# Mutational analysis of a minibinder against a RelE/ParE family toxin

The target was a type II toxin-antitoxin system RelE/ParE family toxin from Paratractidigestivibacter sp.

Target sequence: MVRLLARAYEDLLGLDAHHGRTGGAEPFPSDVVIDKLRLLEEFPLAGPLHHDRYLADRGYRKLLADKWLAIYRVEGNDVLVARVFHQRADYLKGLKGAFGE

Starting binder sequence: SDKTMQKFAKSLDKVDKKSSKEEKVKVGLSVLNAVRNGEASPKVAKQISEFTSLTVEEVKGMSSKELKEFLESYSDEELDQFNEFLKKVAKENQ

Predicted complex (target, then binder):
Amino acid sequence: MVRLLARAYEDLLGLDAHHGRTGGAEPFPSDVVIDKLRLLEEFPLAGPLHHDRYLADRGYRKLLADKWLAIYRVEGNDVLVARVFHQRADYLKGLKGAFGE
Amino acid sequence: SDKTMQKFAKSLDKVDKKSSKEEKVKVGLSVLNAVRNGEASPKVAKQISEFTSLTVEEVKGMSSKELKEFLESYSDEELDQFNEFLKKVAKENQ
Repeated sequence: MVRLLARAYEDLLGLDAHHGRTGGAEPFPSDVVIDKLRLLEEFPLAGPLHHDRYLADRGYRKLLADKWLAIYRVEGNDVLVARVFHQRADYLKGLKGAFGE
Repeated sequence: SDKTMQKFAKSLDKVDKKSSKEEKVKVGLSVLNAVRNGEASPKVAKQISEFTSLTVEEVKGMSSKELKEFLESYSDEELDQFNEFLKKVAKENQ
């Protein structure tokens, strides 16, 4: 089962809010990402392990959905989507800080 | 074009979980090379890009050896899922 964790949901809300101010007629980021996450229902290993060793060692993978990157891991029969970023965002510094508590 | 996946359909059907890693990589590489060479339709190229998380531009910029190494970096299970995904793409584009 594919599940959005609270922070991933908040990421999508933030991306959608920005899109509503600037995005015109293009689909909302949440719609694009959620549609692509259906791929993980059948193919949970589609996203490669994250290129960052700290994240990869913890089983984190990335899935590209248009220009958005979903960071997720597989836990038993669940796919846990932890975060969603723009593919070009410099997110690693903040993300590793959140996991390194 | 859609004809690309039709060309590989028989080869894809012969690969399963019991196949060697070399056999799985060979079939997957043939499809990635078709994307690299601009032979796959934009729709098929995009579907493959989204599975591998390599952009179409990245695939076109990689040598066949680099694409082979990418597929060889997959675990057996990852490669099985990729080849099952390619079978699905082939069926959808008949």

All structures and binding effects reported here came from computation, not measurement.

## Binder helix 6 and target residues 42 to 45

The first variant combined E77Y and K88I in binder helix 6. E77 had grazed target L45, while K88 had formed a salt bridge with target E42 and packed against target F43. With both mutations, the binder was predicted to bind far less avidly, and the starting sequence remained the working design. The variant could not be placed reliably on the target. Isoleucine cannot form a salt bridge, but this variant alone could not assign the loss to either mutation.

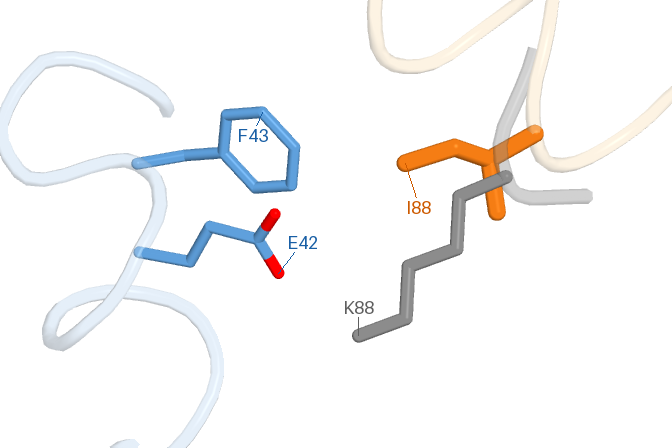
K88I near target E42 and F43, with the old side chain in gray, the new one in orange and the target's residues in blue. Dashes in these pictures mark polar contacts in a single prediction; the text follows the consensus of the predictions, so the two can differ.

Q81Y replaced a binder glutamine that lay against target F43, P44 and L45 and hydrogen-bonded to the L45 backbone. Predicted binding after this mutation was worse than that of the working design, and it was discarded. No dependable binding mode emerged. Glutamine combines a slim, flexible chain with an amide able to pair with exposed backbone, and a rigid aromatic ring probably could not do both jobs in this loop.

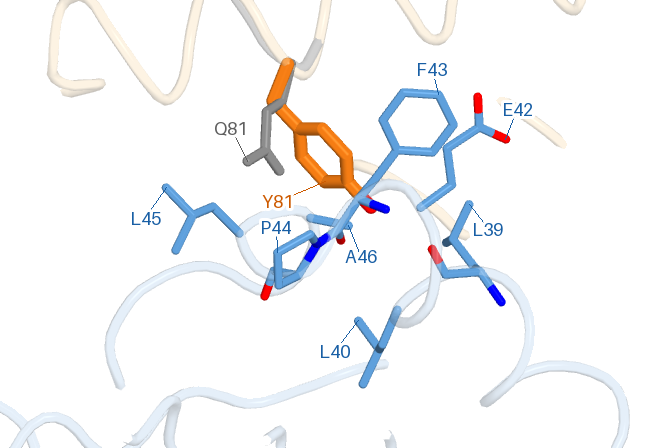
Q81Y laid onto the earlier design's pose, near target F43, P44, L45 and A46.

E77Y was then tested alone, at the binder glutamate that only brushed target L45. When the binder carried it, modelled affinity fell sharply, and the mutation was dropped. The pose was again uncertain, and the light original contact did not explain so large a loss. E77Y was thus enough to account for the first variant's result, leaving the effect of K88I unknown.

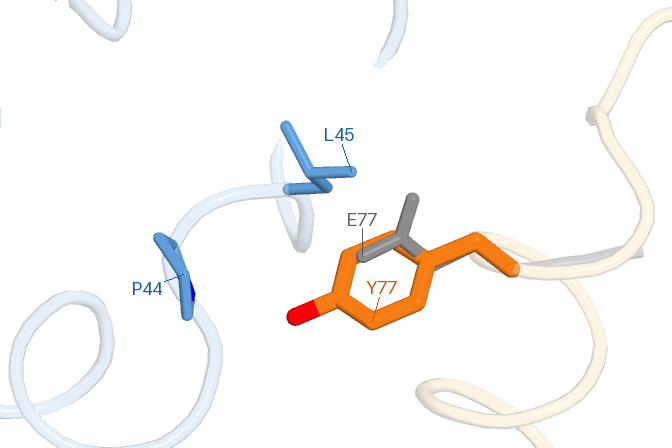
E77Y beside target P44 and L45.

## The loop after binder helix 3

S53P altered a binder serine in light contact with target P48, L63 and L64. The edited binder was predicted to bind about as strongly as before, and the working design was unchanged. Proline packed against target P48. Its compact ring apparently fitted the available space without adding a net benefit.

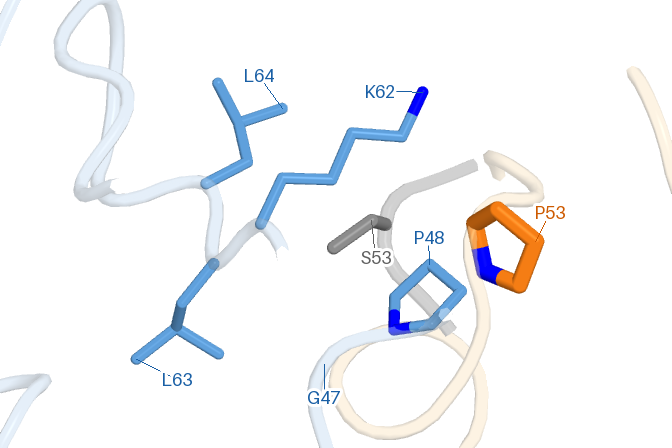
S53P near target P48, K62, L63 and L64.

S53F put an aromatic ring in place of the same serine, beside target P48, L63 and L64. It worsened computed binding and was not kept. The variant had no well-defined position on the target. Although these neighbors are nonpolar, the contrast with proline suggested that there was too little room for a large side chain.

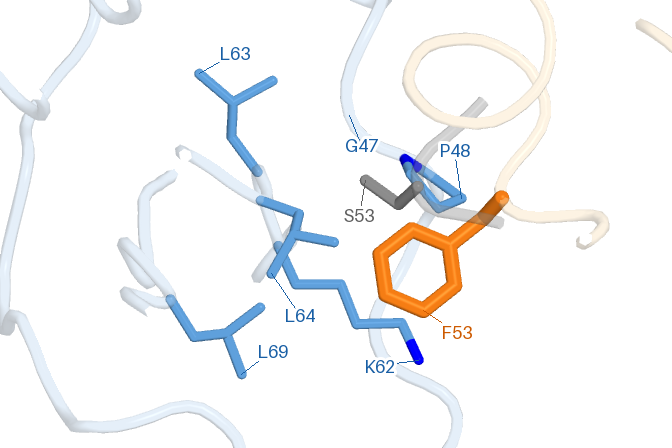
S53F among target P48, K62, L63, L64 and L69.

T55S removed a methyl group from a binder loop residue that had no consistent contact with the target. With it, the binder was expected to bind much as before, and threonine was retained. Serine made no lasting contact either, so the methyl group probably contributed little at this stage.

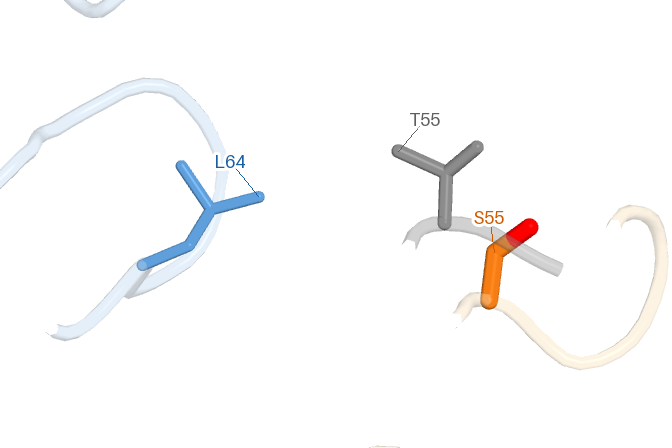
T55S and the nearby target L64.

## Glutamates of binder helices 3 and 6

E78F replaced a helix 6 glutamate that packed against target L45 and formed a salt bridge with target R61. Predicted binding was poorer than that of the working design, and the mutation was rejected. No reliable complex was obtained. The result could have reflected either the lost charge or the added bulk.

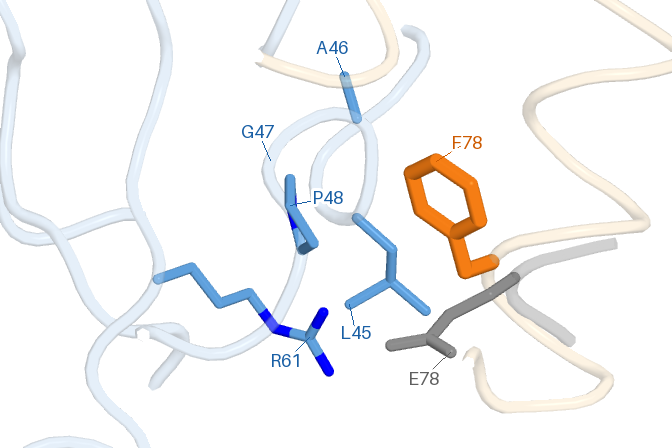
E78F near target L45, P48 and R61.

E50V changed a binder glutamate in helix 3 that rested against target K36. Modelled affinity held roughly steady, and the mutation was not adopted. Valine kept the K36 contact and also reached target L39. The added nonpolar packing may have been offset by the loss of a negative charge near the lysine.

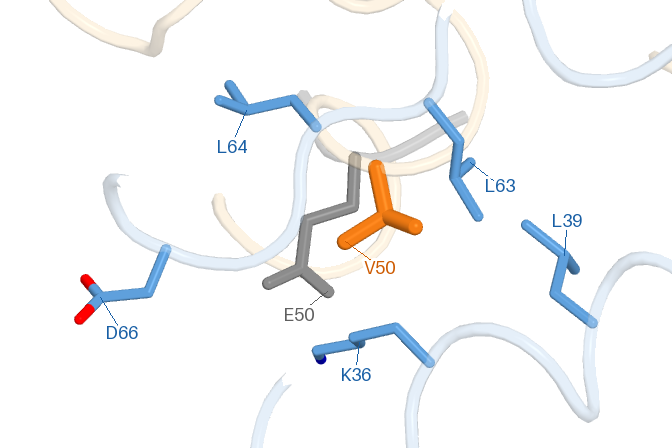
E50V near target K36, L39 and L64.

E84D shortened a helix 6 glutamate that skimmed target F43. The edited binder was computed to bind about as strongly, and the working design stayed as it was. Aspartate touched F43 just as lightly, consistent with a peripheral position where a small change in length mattered little.

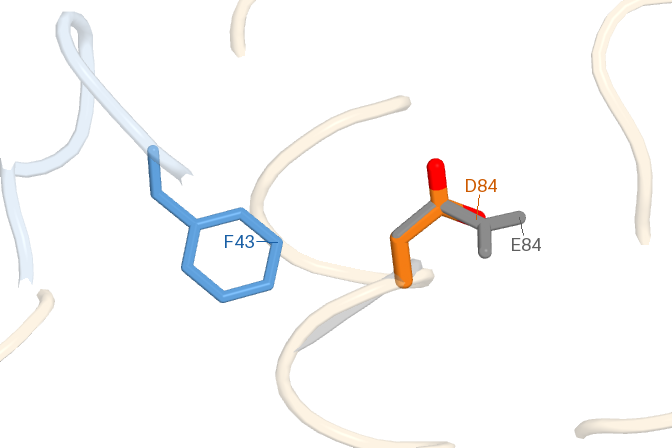
E84D beside target F43.

E78A returned to the binder glutamate that contacted target L45 and paired with target R61. It improved predicted binding and was carried into the working design. Alanine still packed against L45 but gave up the salt bridge. Two hydrogen bonds appeared elsewhere: one from the backbone of binder E50 to target K36, and one from binder Y74 to the backbone of target A46.

The salt bridge was therefore dispensable, which pointed to bulk as the likelier problem with E78F. A small side chain that favors helices may have let the binder settle closer to the target loop.

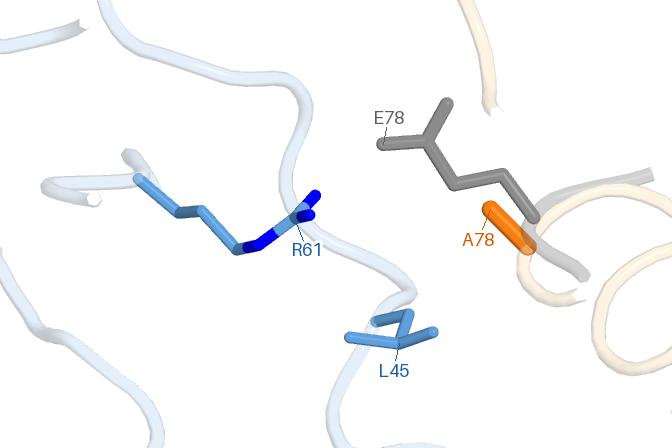
E78A near target L45 and R61.

## Binder helix 3 and the flanking contacts

The next variant combined Q6R and T52V. Binder Q6, in helix 1, had no regular contact with the target, and T52, in helix 3, lightly touched target P48. With the pair, the binder was predicted to bind far more avidly, and both mutations entered the working design.

R6 still made no persistent contact, while V52 grazed target A46 and P48. Nearby, binder F51 gained packing against target L39, and binder S53 against target L63. Exchanging the threonine hydroxyl for a methyl group may have seated the end of helix 3 better on this nonpolar surface. Neither mutation was tested alone, however, so neither could be credited with the gain.

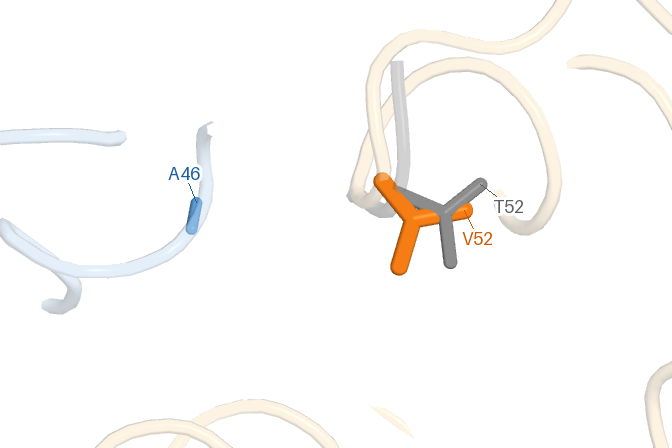
T52V beside target A46.

S53N replaced the binder loop serine, which by now packed against target P48, K62 and L63 and hydrogen-bonded to the backbones of K62 and L64. Computed binding was much worse than that of the working design, and serine was kept. The variant's placement could not be established. Asparagine can also form hydrogen bonds, but its larger amide probably did not fit the close geometry that serine had adopted against the target strand.

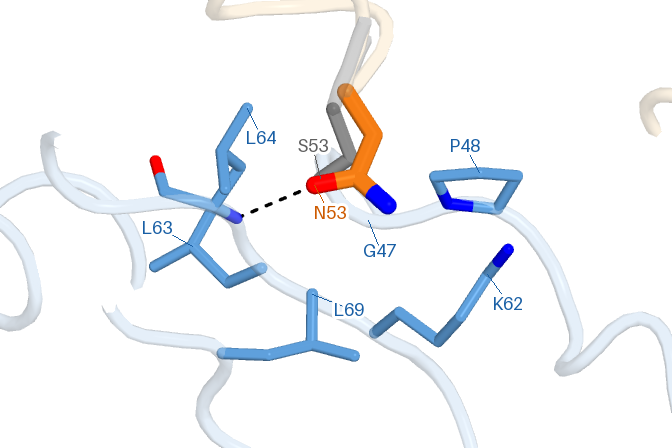
S53N among target P48, K62, L63 and L64.

E77D and F85M were introduced together in binder helix 6. E77 had been resting on target L45, and F85 on target L39 and F43. When the binder carried both, predicted affinity fell steeply, and neither was retained. D77 only grazed L45, while M85 contacted F43 and target A46 but no longer L39. A shorter reach at position 77 and the loss of the aromatic ring at 85 could each have loosened the packing, and their contributions were not separated.

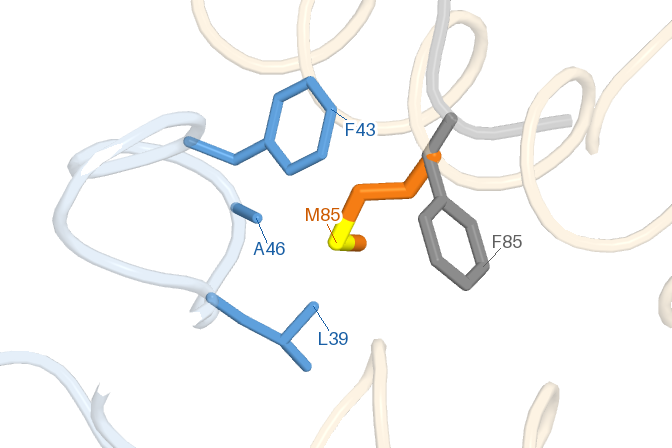
F85M near target L39, F43 and A46.

F51Y added a hydroxyl to the binder ring in helix 3 that sat against target L39, F43 and A46. The edited binder was predicted to bind more strongly and became the working design. Tyrosine packed against the same residues, preserving an aromatic fit to this hydrophobic patch. The contacts did not reveal why the hydroxyl helped.

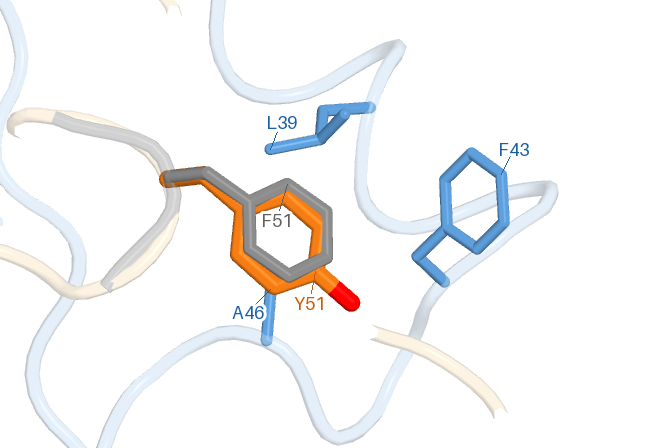
F51Y against target L39, F43 and A46.

Y51L then exchanged that binder tyrosine, still lying on target L39, F43 and A46, for an aliphatic residue. This greatly worsened modelled binding, and tyrosine stayed. Leucine lost L39 and F43 and made only a glancing contact with A46. Hydrophobicity alone seemed insufficient, as the site apparently required the reach and flat surface of a ring.

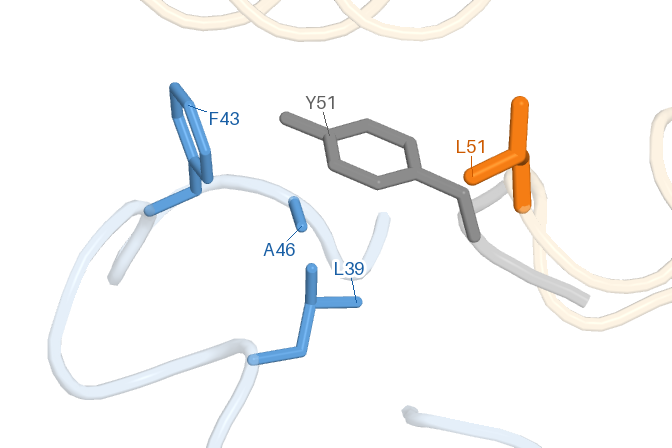
Y51L near target L39, F43 and A46.

T55F enlarged the binder loop threonine, which now lightly touched target L64 and Q87. With it, the binder was expected to bind far less avidly, and the mutation was set aside. Phenylalanine packed against both target residues, so fuller contact did not mean better predicted binding. Given the earlier tolerance of serine, the large ring may have disturbed the loop that also carried S53.

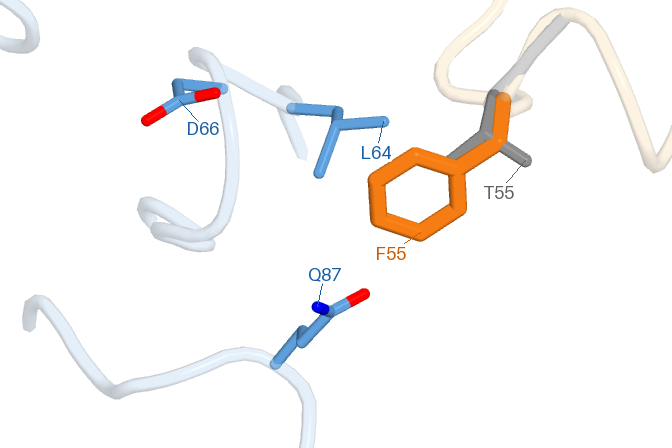
T55F near target L64, D66 and Q87.

S53D placed a carboxylate at the binder serine that packed against target P48 and L63 and hydrogen-bonded to the backbones of K62 and L64. Predicted binding was far below that of the working design, which was left unchanged. No convincing pose was found. Aspartate is larger than serine, cannot normally donate a side-chain hydrogen bond and is costly to bury, any of which could have disfavored it in this confined site.

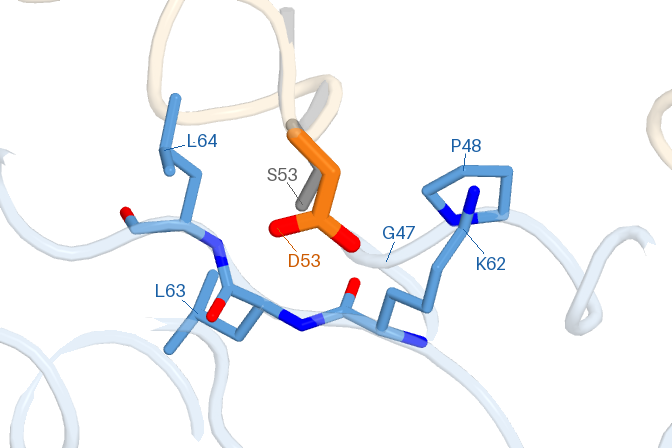
S53D laid onto the earlier design's pose, near target P48, K62, L63 and L64.

## The resulting interface

The best design overall carried Q6R, F51Y, T52V and E78A. It was predicted to bind far better than the starting binder, and its interface was modelled with confidence.

Final binder sequence: SDKTMRKFAKSLDKVDKKSSKEEKVKVGLSVLNAVRNGEASPKVAKQISEYVSLTVEEVKGMSSKELKEFLESYSDEALDQFNEFLKKVAKENQ

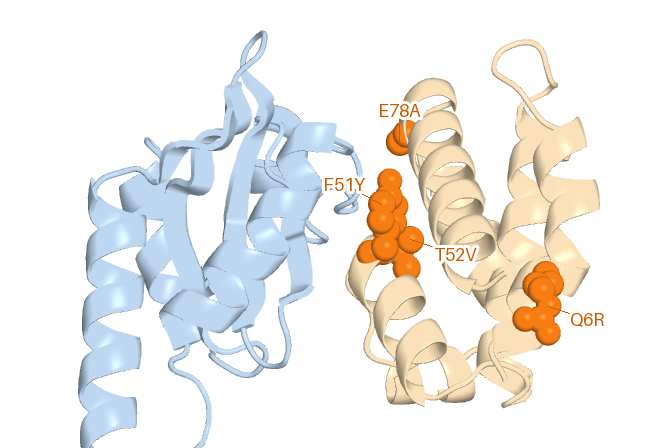
The whole final complex, with the target in pale blue, the binder in pale orange and the side chains that differ from the start as orange spheres.

The predictions favored aromatic cover for the hydrophobic patch formed by target L39, F43 and A46. Binder Y51 and F85 supplied it, with tyrosine preferred to phenylalanine at position 51 and leucine strongly disfavored. The evidence for F85 was less direct, because it was changed only together with E77. Valine at 52 and arginine at 6 were favored as a pair.

Along the target loop from F43 to P48, the predictions favored close packing combined with hydrogen bonds to the backbone. Binder Q81 bonded to target L45 and binder Y74 to target A46, while binder E77 and a small residue at 78 packed against L45. Binder F70 and Y74 covered target P48, although neither was varied. At the target strand from K62 to L64, binder position 53 called for a compact residue, with serine providing hydrogen bonds. Proline was tolerated there, but was tested only before those bonds appeared.

Salt bridges joined binder K46 to target D66, binder E50 to target K36 and binder K88 to target E42, but none was shown to be essential. E50 also hydrogen-bonded to the backbone of target D66, which put it near a like charge. The clearest changes to avoid, according to the predictions, were asparagine or aspartate at binder position 53, loss of the ring at 51, and the bulky aromatic residues tried at 53, 55, 77, 78 and 81.